# Reading an antibody interface on a harmonin-like protein

The target was a harmonin-like protein from Schistocerca, possibly a single domain of it, and the binder was an antibody Fv.

Target sequence: MRCVVQVDVVLLMDAADRRFGFSVAGGQDDGASARVDHVQPGSPADKADLEVGDEILEVNGRSLEDASHTEVISHIHQCIRSRTICLRVKRRSGNRLGE

Starting design: VH: QVQLQQSGAELVKPGASVKLSCKASGYTFTNYPIYWVKQRPGQGLEWIGEIAPKNGKTNFNEKFKSKATLTVDKSSSTAYMQLSSLTSEDSAVYYCTRMDLDFYWGQGTLVTVSA VL: DIQMTQSPASLSVSVGETVTITCRASENIGDNLAWYQQKQGKSPQLLVYAADVLEDGVPSRFSGSGSGTQYSLKINSLQSEDFGSYYCQHFIRPPFTFGGGTKLEIK

Folding the sequences together gives this model.
């Protein structure tokens, strides 16, 4: 049985950062959850240990469970000026023998 | 190196239909919506609609709902827009785009509707 | 639908001048706004996203500002390559409408 955990991942952009450094796939409009598709090495997302495959449940406490891809992107855009975003993610934690 | 490569210019007669293509590369096609934008000569940009390639779900600007049909072919990573019942008002450059946390535009396809 | 009102529609200015283009949204768009430059015969090129974040490679003479319903693009010390058309666009919800555009011409 694989464990599914919810974690809060806080991304911080410093003065040199122009983006959080992750991409989002999916959303309710394509019949799938919004999830992290790519994490740019060295970015705020990478430094915060955001992981590819993380399902994004909330942006700064706002639920995305019924959100389209575009709605998810809009909420993330709204956070860029504050240079901080808190993502609540659903993450698959695998119990594999010999790991 | 995300790319959106659009089909070539079209010269069509009033009343006909035309199908424009937008081939995506450099990313997983089914993970991101494709948007379509119209620009008449010397005029501004109008958002036509979007399609989610995984399940084919669409949203349209109400102005274009009866004019445009959006489809995808997942196996070729290609989005299509068919424009029906063409009039001179449909003469424009049409762009496909992917606009999310990164912004990508195709090069545009010129459609000319001429008797 | 959210209406984007962009002004001025056109502007005739000289190289070295400073230009401000404005975009007003019919409702709060929460900084979900992009600015584009379009040269004749080319697709639009992103200049600014999230209201005030410059795209990589965009000269620092460009800047975005504003919040809520009122947004601006400023071009300091205009260069000859800056002439063309400029558009704003919101990304809050479909339809993602554009401003009417601003044509920037050399005086």
């Amino acid at each position: 049985m694989r464990c599914v955990v919810q974690v809060d991942v806080v991304l911080l952009m410093d003065a040199a950062d122009r983006r959080f450094g992750f991409s989002v796939a999916g959303g309710q409009d394509d019949g799938a959850s919004a999830r992290v598709d790519h994490v740019q090495p060295g970015s705020p997302a990478d430094k915060a240990d955001l992981e590819v495959g993380d399902e994004i449940l909330e942006v700064n406490g706002r639920s995305l469970e019924d959100a389209s891809h575009t709605e998810v992107i809009s909420h993330i855009h709204q956070c860029i000026r504050s240079r901080t975003i808190c993502l609540r993610v659903k993450r698959r934690s695998g119990n594999r023998l010999g790991e | 190196q995300v790319q959106l490569q659009q089909s070539g210019a079209e010269l069509v007669k009033p009343g006909a239909s035309v199908k424009l293509s937008c081939k995506a590369s450099g990313y997983t096609f089914t993970n991101y919506p494709i948007y379509w934008v119209k620009q008449r000569p010397g005029q501004g940009l109008e958002w036509i609609g979007e399609i989610a390639p995984k399940n084919g779900k669409t949203n349209f600007n109400e102005k274009f709902k009866s004019k445009a049909t959006l489809t995808v072919d997942k196996s070729s990573s290609t989005a299509y827009m068919q424009l029906s019942s063409l009039t001179s008002e449909d003469s424009a450059v049409y762009y496909c785009t992917r606009m999310d946390l990164d912004f990508y535009w195709g090069q545009g396809t010129l459609v000319t509707v001429s008797a | 639908d959210i209406q984007m009102t962009q002004s001025p529609a056109s502007l005739s200015v000289s190289v070295g001048e400073t230009v401000t283009i404005t975009c007003r949204a019919s409702e709060n768009i929460g900084d979900n706004l992009a600015w584009y430059q379009q040269k004749q015969g080319k697709s639009p090129q992103l200049l600014v996203y999230a209201a005030d974040v410059l795209e990589d490679g965009v000269p620092s003479r460009f800047s975005g500002s504003g919040s809520g319903t009122q947004y601006s693009l400023k071009i300091n010390s205009l260069q000859s390559e800056d002439f063309g058309s400029y558009y704003c666009q919101h990304f809050i919800r479909p339809p993602f409408t554009f401003g009417g555009g601003t044509k920037l011409e050399i005086k």

Numbering runs sequentially along each chain, and residues without a VH or VL label belong to the target. The structures and effects described here are a structural model's predictions, plausible but never verified by measurement.

The starting Fv lay across a target strand and helix. VH Asn31 and VH Tyr32 met the strand from Ser23 to Ala25 and nearby Asp37, while VH Leu101 rested against Phe22, Ile73 and Ile76. VL followed the helix from Thr70 to Arg81, and acidic residues from both chains paired with Arg19 or Arg81. Each round was built on the best design so far, called the reference.

## Round 1: VH 31

Against the reference, VH asparagine 31 to methionine was computed to be negative for binding. Methionine kept the packing on Ala25 and the backbone hydrogen bond to Gly26, but lost the hydrogen bonds to Arg35 and Asp37. Those charged neighbours probably suited an amide better than a greasy side chain.

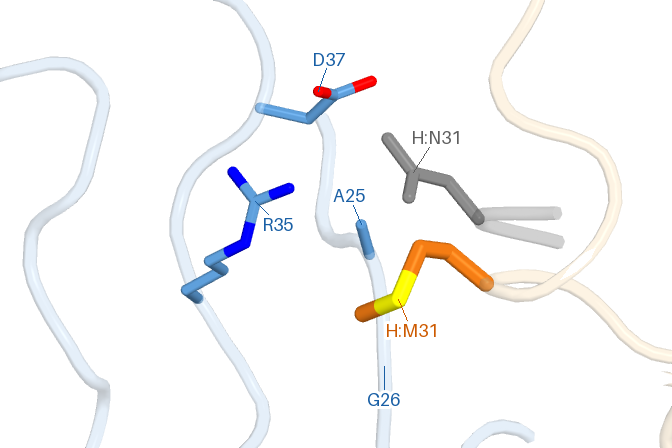
VH asparagine 31 to methionine beside Ala25, Gly26, Arg35 and Asp37, with the old side chain gray, the new one orange and target residues blue. The close-ups each come from a single predicted structure, whose polar contacts are dashed; the text counts only contacts that most of the models share.

## Round 2: VH 57 and 100

With VH lysine 57 to tyrosine and VH aspartate 100 to methionine, the binder was predicted to bind far more weakly. The lysine had grazed Asp29, and the aspartate had packed on Ile73. The variant could not be placed reliably on the target, so contacts could not explain the drop or assign it to either substitution.

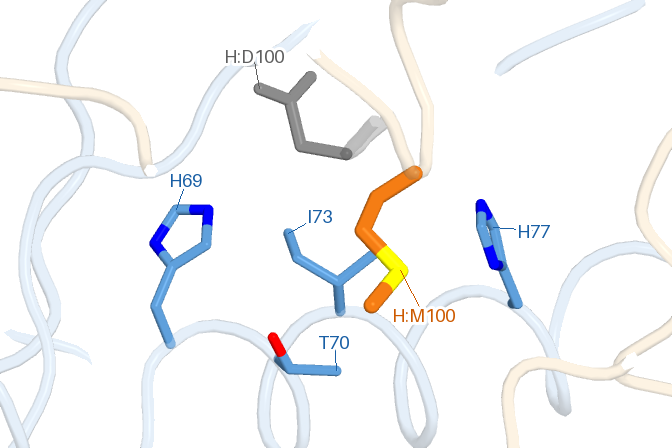
VH aspartate 100 to methionine, laid onto the earlier design's pose, near His69, Thr70, Ile73 and His77.

## Round 3: VL 91

After VL phenylalanine 91 to tyrosine, predicted binding tentatively improved. Phenylalanine had only brushed Thr70 and Ser74. Tyrosine packed on Ser74 and His77, hydrogen-bonding to Ser74 through its backbone and also to His77, while VL Asn32 gained a bond to Gln78. A ring with a hydroxyl seemed to suit this polar stretch of helix, and the variant became the reference.

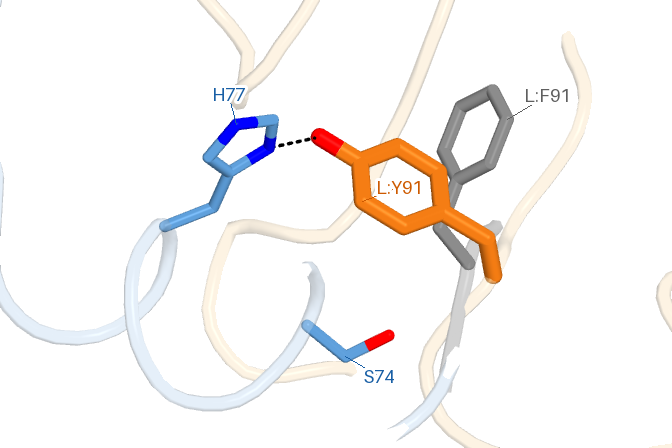
VL phenylalanine 91 to tyrosine beside Ser74 and His77.

## Round 4: VL 91 and 92

In the presence of VL tyrosine 91 to valine and VL isoleucine 92 to leucine, modelled binding appeared greatly diminished. Valine hardly reached His77 and kept none of the tyrosine's hydrogen bonds, and VL Asn32 lost its bonds to Ser74 and Gln78. Position 92 touched the helix only lightly with either residue, making the missing ring the likelier cause. The reference stood.

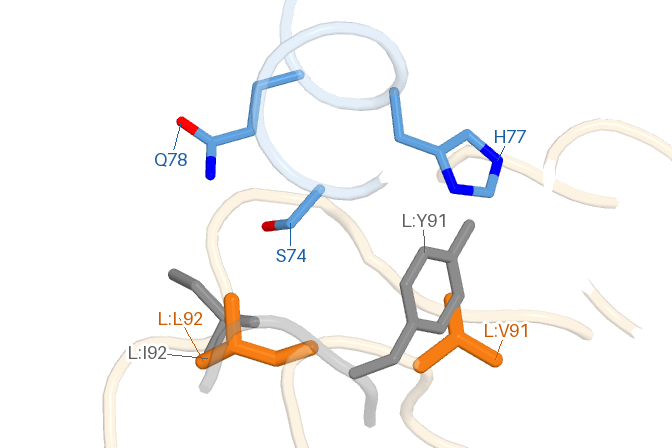
VL tyrosine 91 to valine and isoleucine 92 to leucine near Ser74, His77 and Gln78.

## Round 5: VH 32 and 101

For VH tyrosine 32 to tryptophan with VH leucine 101 to valine, predicted affinity declined from the reference. Tryptophan still packed on His69 but traded the hydrogen bond to Asp37 for one to the Val24 backbone. The leucine had lightly touched Phe22, Ser23 and His77, whereas valine only skimmed Arg19. Either the lost hydroxyl or the shorter hydrophobic reach could have been responsible.

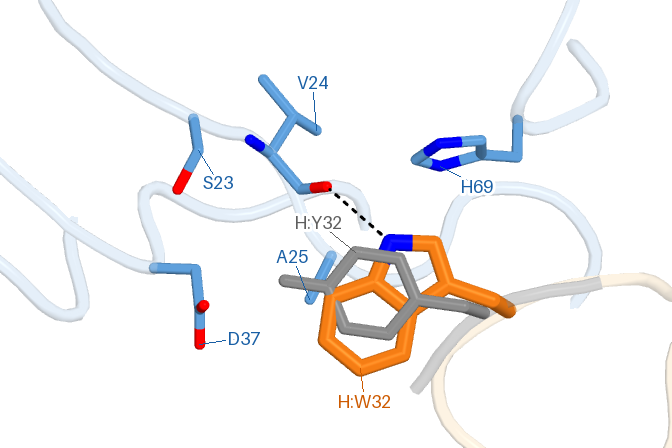
VH tyrosine 32 to tryptophan among Ser23, Val24, Ala25, Asp37 and His69.

## Round 6: VH 50 and VL 31

VH glutamate 50 to leucine with VL aspartate 31 to tryptophan was computed to be strongly negative for binding. The glutamate had been in faint contact with Thr70, and the aspartate had formed a salt bridge with Arg81, which tryptophan cannot do. No trustworthy pose emerged, so the cause remained open and neither substitution was kept.

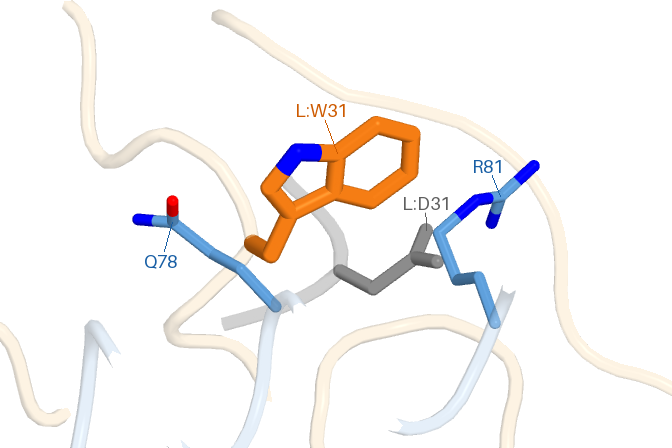
VL aspartate 31 to tryptophan near Gln78 and Arg81.

## Round 7: VH 52 and 54

With VH alanine 52 to histidine and VH lysine 54 to arginine, the binder was expected to bind more strongly. Alanine had made no lasting contact, while histidine packed on Asp29 and Asp30. Lysine had sat near the like-charged Arg35, while arginine packed on Asp30 and Ala32 and formed a salt bridge with Asp30. Engaging this acidic patch plausibly outweighed the loss of VH Asn31's backbone bond to Gly26. Both substitutions were carried forward.

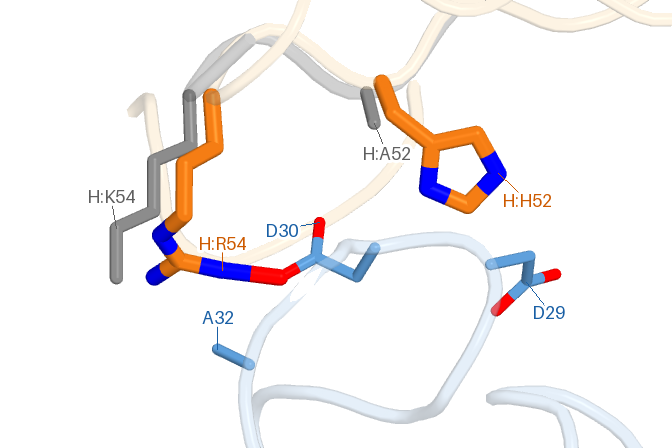
VH alanine 52 to histidine and lysine 54 to arginine, with the old binder laid onto the new pose, near Asp29, Asp30 and Ala32.

## Round 8: VL 53 and 94

After VL valine 53 to asparagine and VL proline 94 to leucine, computed binding tentatively improved. Asparagine kept valine's packing on Arg18 and Ile80 and added a hydrogen bond to the Arg18 backbone, a natural partner for an amide. Leucine packed on Thr70, where proline had made no stable contact. Either could have helped, and both entered the reference.

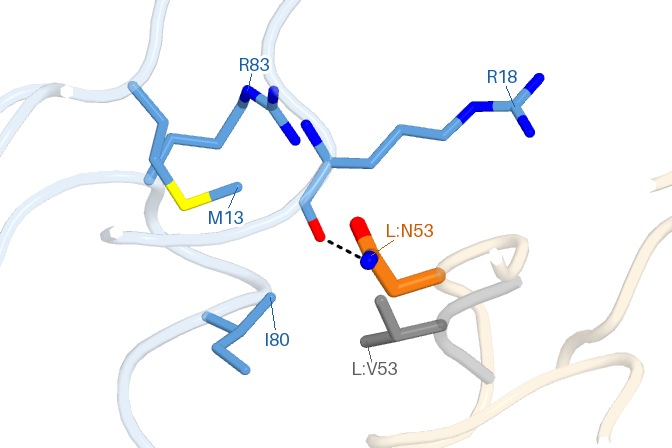
VL valine 53 to asparagine among Met13, Arg18, Ile80 and Arg83.

## Round 9: VL 49 and 52

In the presence of VL tyrosine 49 to isoleucine and VL aspartate 52 to threonine, predicted binding appeared essentially unaffected. Isoleucine stayed on His77 and picked up Arg19, but gave up Ile80 and the bond to the Arg18 backbone. Threonine lost the salt bridge to Arg81, and VL Asp56 switched from Arg19 to Arg18. The contacts did not explain why the losses cost so little. The reference was retained.

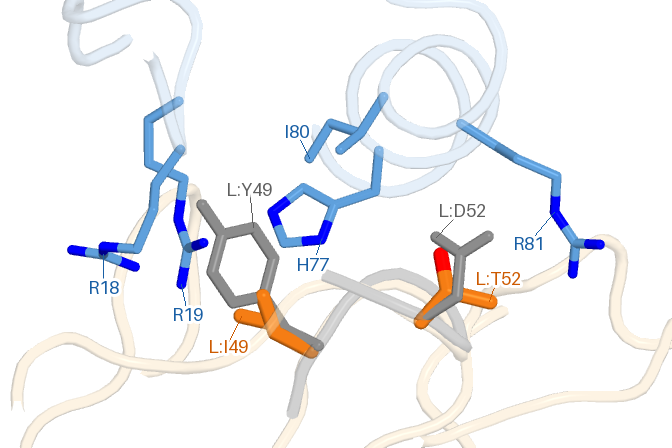
VL tyrosine 49 to isoleucine and aspartate 52 to threonine near Arg18, Arg19, His77, Ile80 and Arg81.

## Round 10: VH 57 and 100

For VH lysine 57 to arginine with VH aspartate 100 to arginine, modelled affinity fell below the reference. Position 57 still packed on Asp29, and position 100 added His69 to its contact with Ile73. However, VH Leu101 left Phe22 and Ile76, and VH His52 lost a bond to Asp30. A long side chain at 100 may have disturbed its neighbour, which would also fit round 2, though position 57 changed both times.

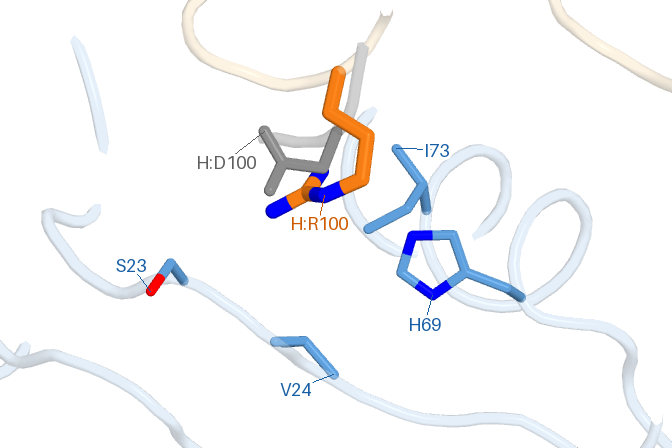
VH aspartate 100 to arginine near Ser23, Val24, His69 and Ile73.

## Round 11: VL 56 and 94

VL aspartate 56 to arginine with VL leucine 94 to threonine was computed to be about flat for binding. The charge reversal removed a salt bridge to Arg19, but VH Asp102 and VL Tyr49 gained packing on that residue, perhaps compensating. Threonine packed on Thr70 as leucine had. Neither substitution was kept.

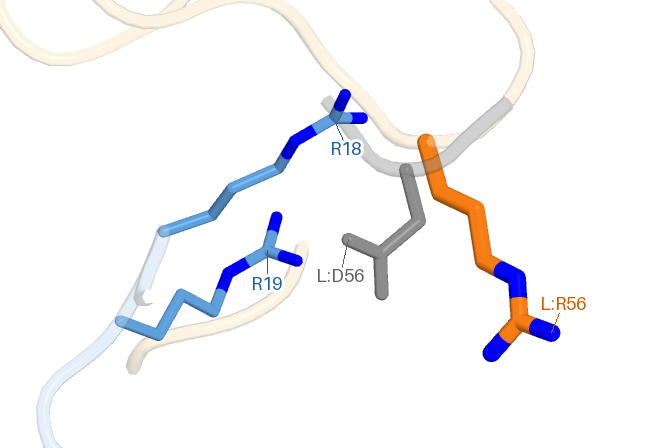
VL aspartate 56 to arginine near Arg18 and Arg19.

## Round 12: VL 92

With VL isoleucine 92 to leucine alone, the binder was predicted to bind about as strongly as the reference, which stayed in place. The backbone hydrogen bond from this position to Ser74 disappeared, leaving glancing contacts with Thr70, Ser74 and Gln78. Although tested on a later reference, this tolerance pointed to the loss of VL Tyr91 as the main problem in round 4.

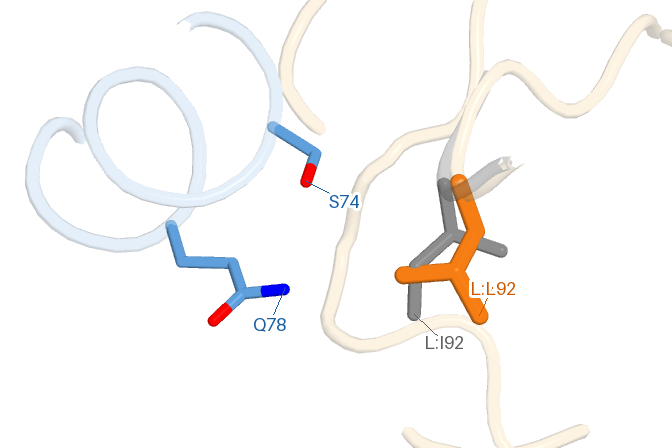
VL isoleucine 92 to leucine beside Ser74 and Gln78.

## Round 13: VH 54 and VL 92

After VH arginine 54 to glycine and VL isoleucine 92 to arginine, predicted binding was tentatively reduced. Glycine surrendered the salt bridge to Asp30 and the packing on Asp30 and Ala32. Arginine at VL 92 lost the backbone bond to Ser74 and merely brushed the helix, much like the tolerated leucine. That made VH 54 the stronger suspect, although the new charge at VL 92 could also have mattered.

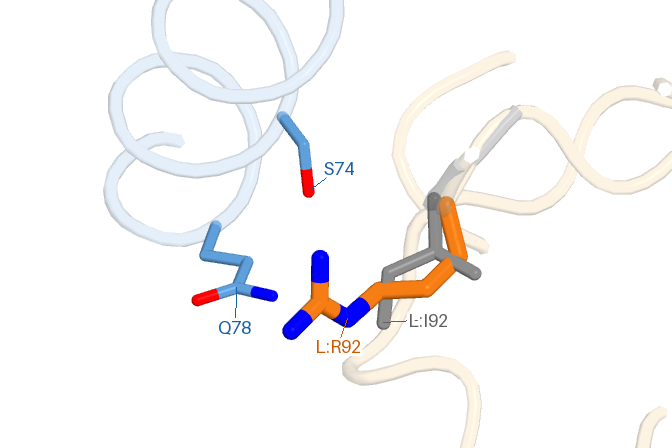
VL isoleucine 92 to arginine beside Ser74 and Gln78.

## Round 14: VL 96

In the presence of VL phenylalanine 96 to leucine, modelled binding appeared much the same. The smaller side chain no longer packed on Thr70, while VH Leu101 gained packing on Val24. The ring's contact seemed dispensable, but removing it offered no advantage and the reference stood.

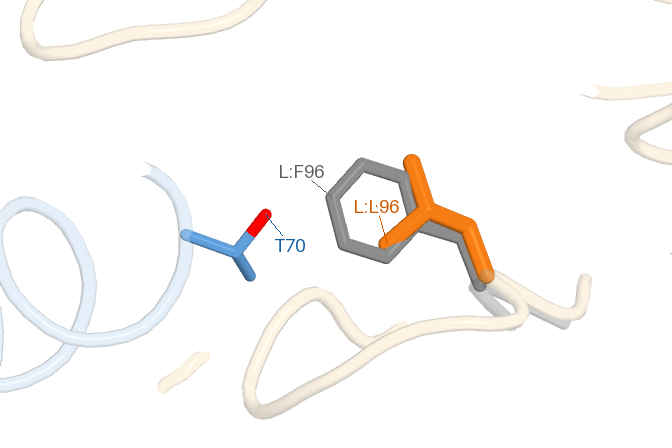
VL phenylalanine 96 to leucine near Thr70.

## Round 15: VL 30 and 49

For VL glycine 30 to glutamate with VL tyrosine 49 to isoleucine, predicted affinity did not clearly depart from the reference. Glutamate packed on Gln78, which glycine had scarcely touched. Isoleucine again exchanged Ile80 and the Arg18 backbone bond for Arg19, while VL Asn53 and VL Asp56 found new polar contacts with those arginines. This edge seemed to allow several comparable arrangements, and neither substitution was kept.

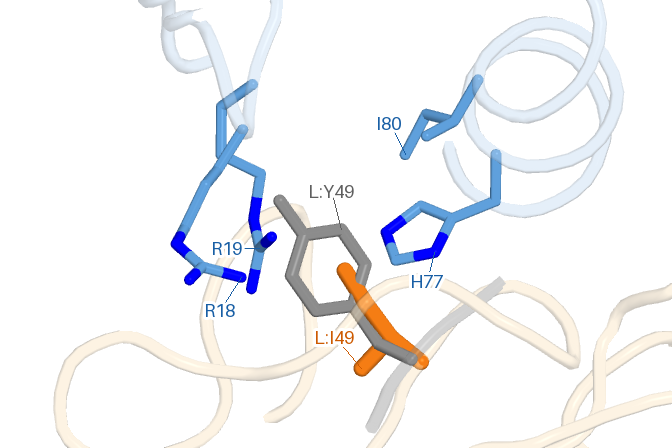
VL tyrosine 49 to isoleucine near Arg18, Arg19, His77 and Ile80.

## The best design and what the target wants

The best design came from round 8. It carried VH His52, VH Arg54, VL Asn53, VL Tyr91 and VL Leu94, and was predicted to bind far better than the start, with a confidently modelled interface.

Final design: VH: QVQLQQSGAELVKPGASVKLSCKASGYTFTNYPIYWVKQRPGQGLEWIGEIHPRNGKTNFNEKFKSKATLTVDKSSSTAYMQLSSLTSEDSAVYYCTRMDLDFYWGQGTLVTVSA VL: DIQMTQSPASLSVSVGETVTITCRASENIGDNLAWYQQKQGKSPQLLVYAADNLEDGVPSRFSGSGSGTQYSLKINSLQSEDFGSYYCQHYIRLPFTFGGGTKLEIK

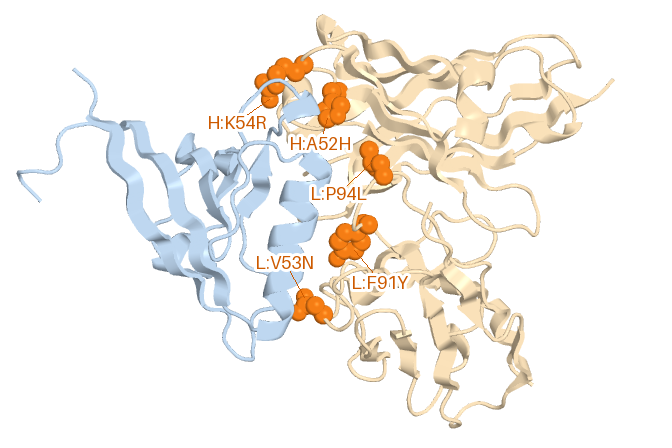
The whole final complex, with the target pale blue, the binder pale orange and the side chains that differ from the start as orange spheres.

The predictions favored a polar aromatic at VL 91 against His77, the only gain traced to a single substitution. On the strand side they favored an amide at VH 31 that could bond to Asp37, and the pairing of VH Tyr32 with VH Leu101, which reached Phe22, Ile73 and Ile76. The acidic Asp29 and Asp30 were best met by histidine and arginine together at VH 52 and 54. An amide at VL 53 facing the Arg18 backbone helped in combination with leucine at VL 94 on Thr70.

Acidic partners for Arg19 and Arg81 remained throughout, although those at VL 52 and 56 could each be replaced in the pairs tested. VL 49 and 96 tolerated aliphatic residues, and VL 92 accepted leucine. The predictions argued against methionine at VH 31 and a small side chain at VL 91. On the less certain evidence of paired substitutions, they also disfavored removing the VH 54 side chain, enlarging VH 57 and 100 together, and making both VH 50 and VL 31 hydrophobic.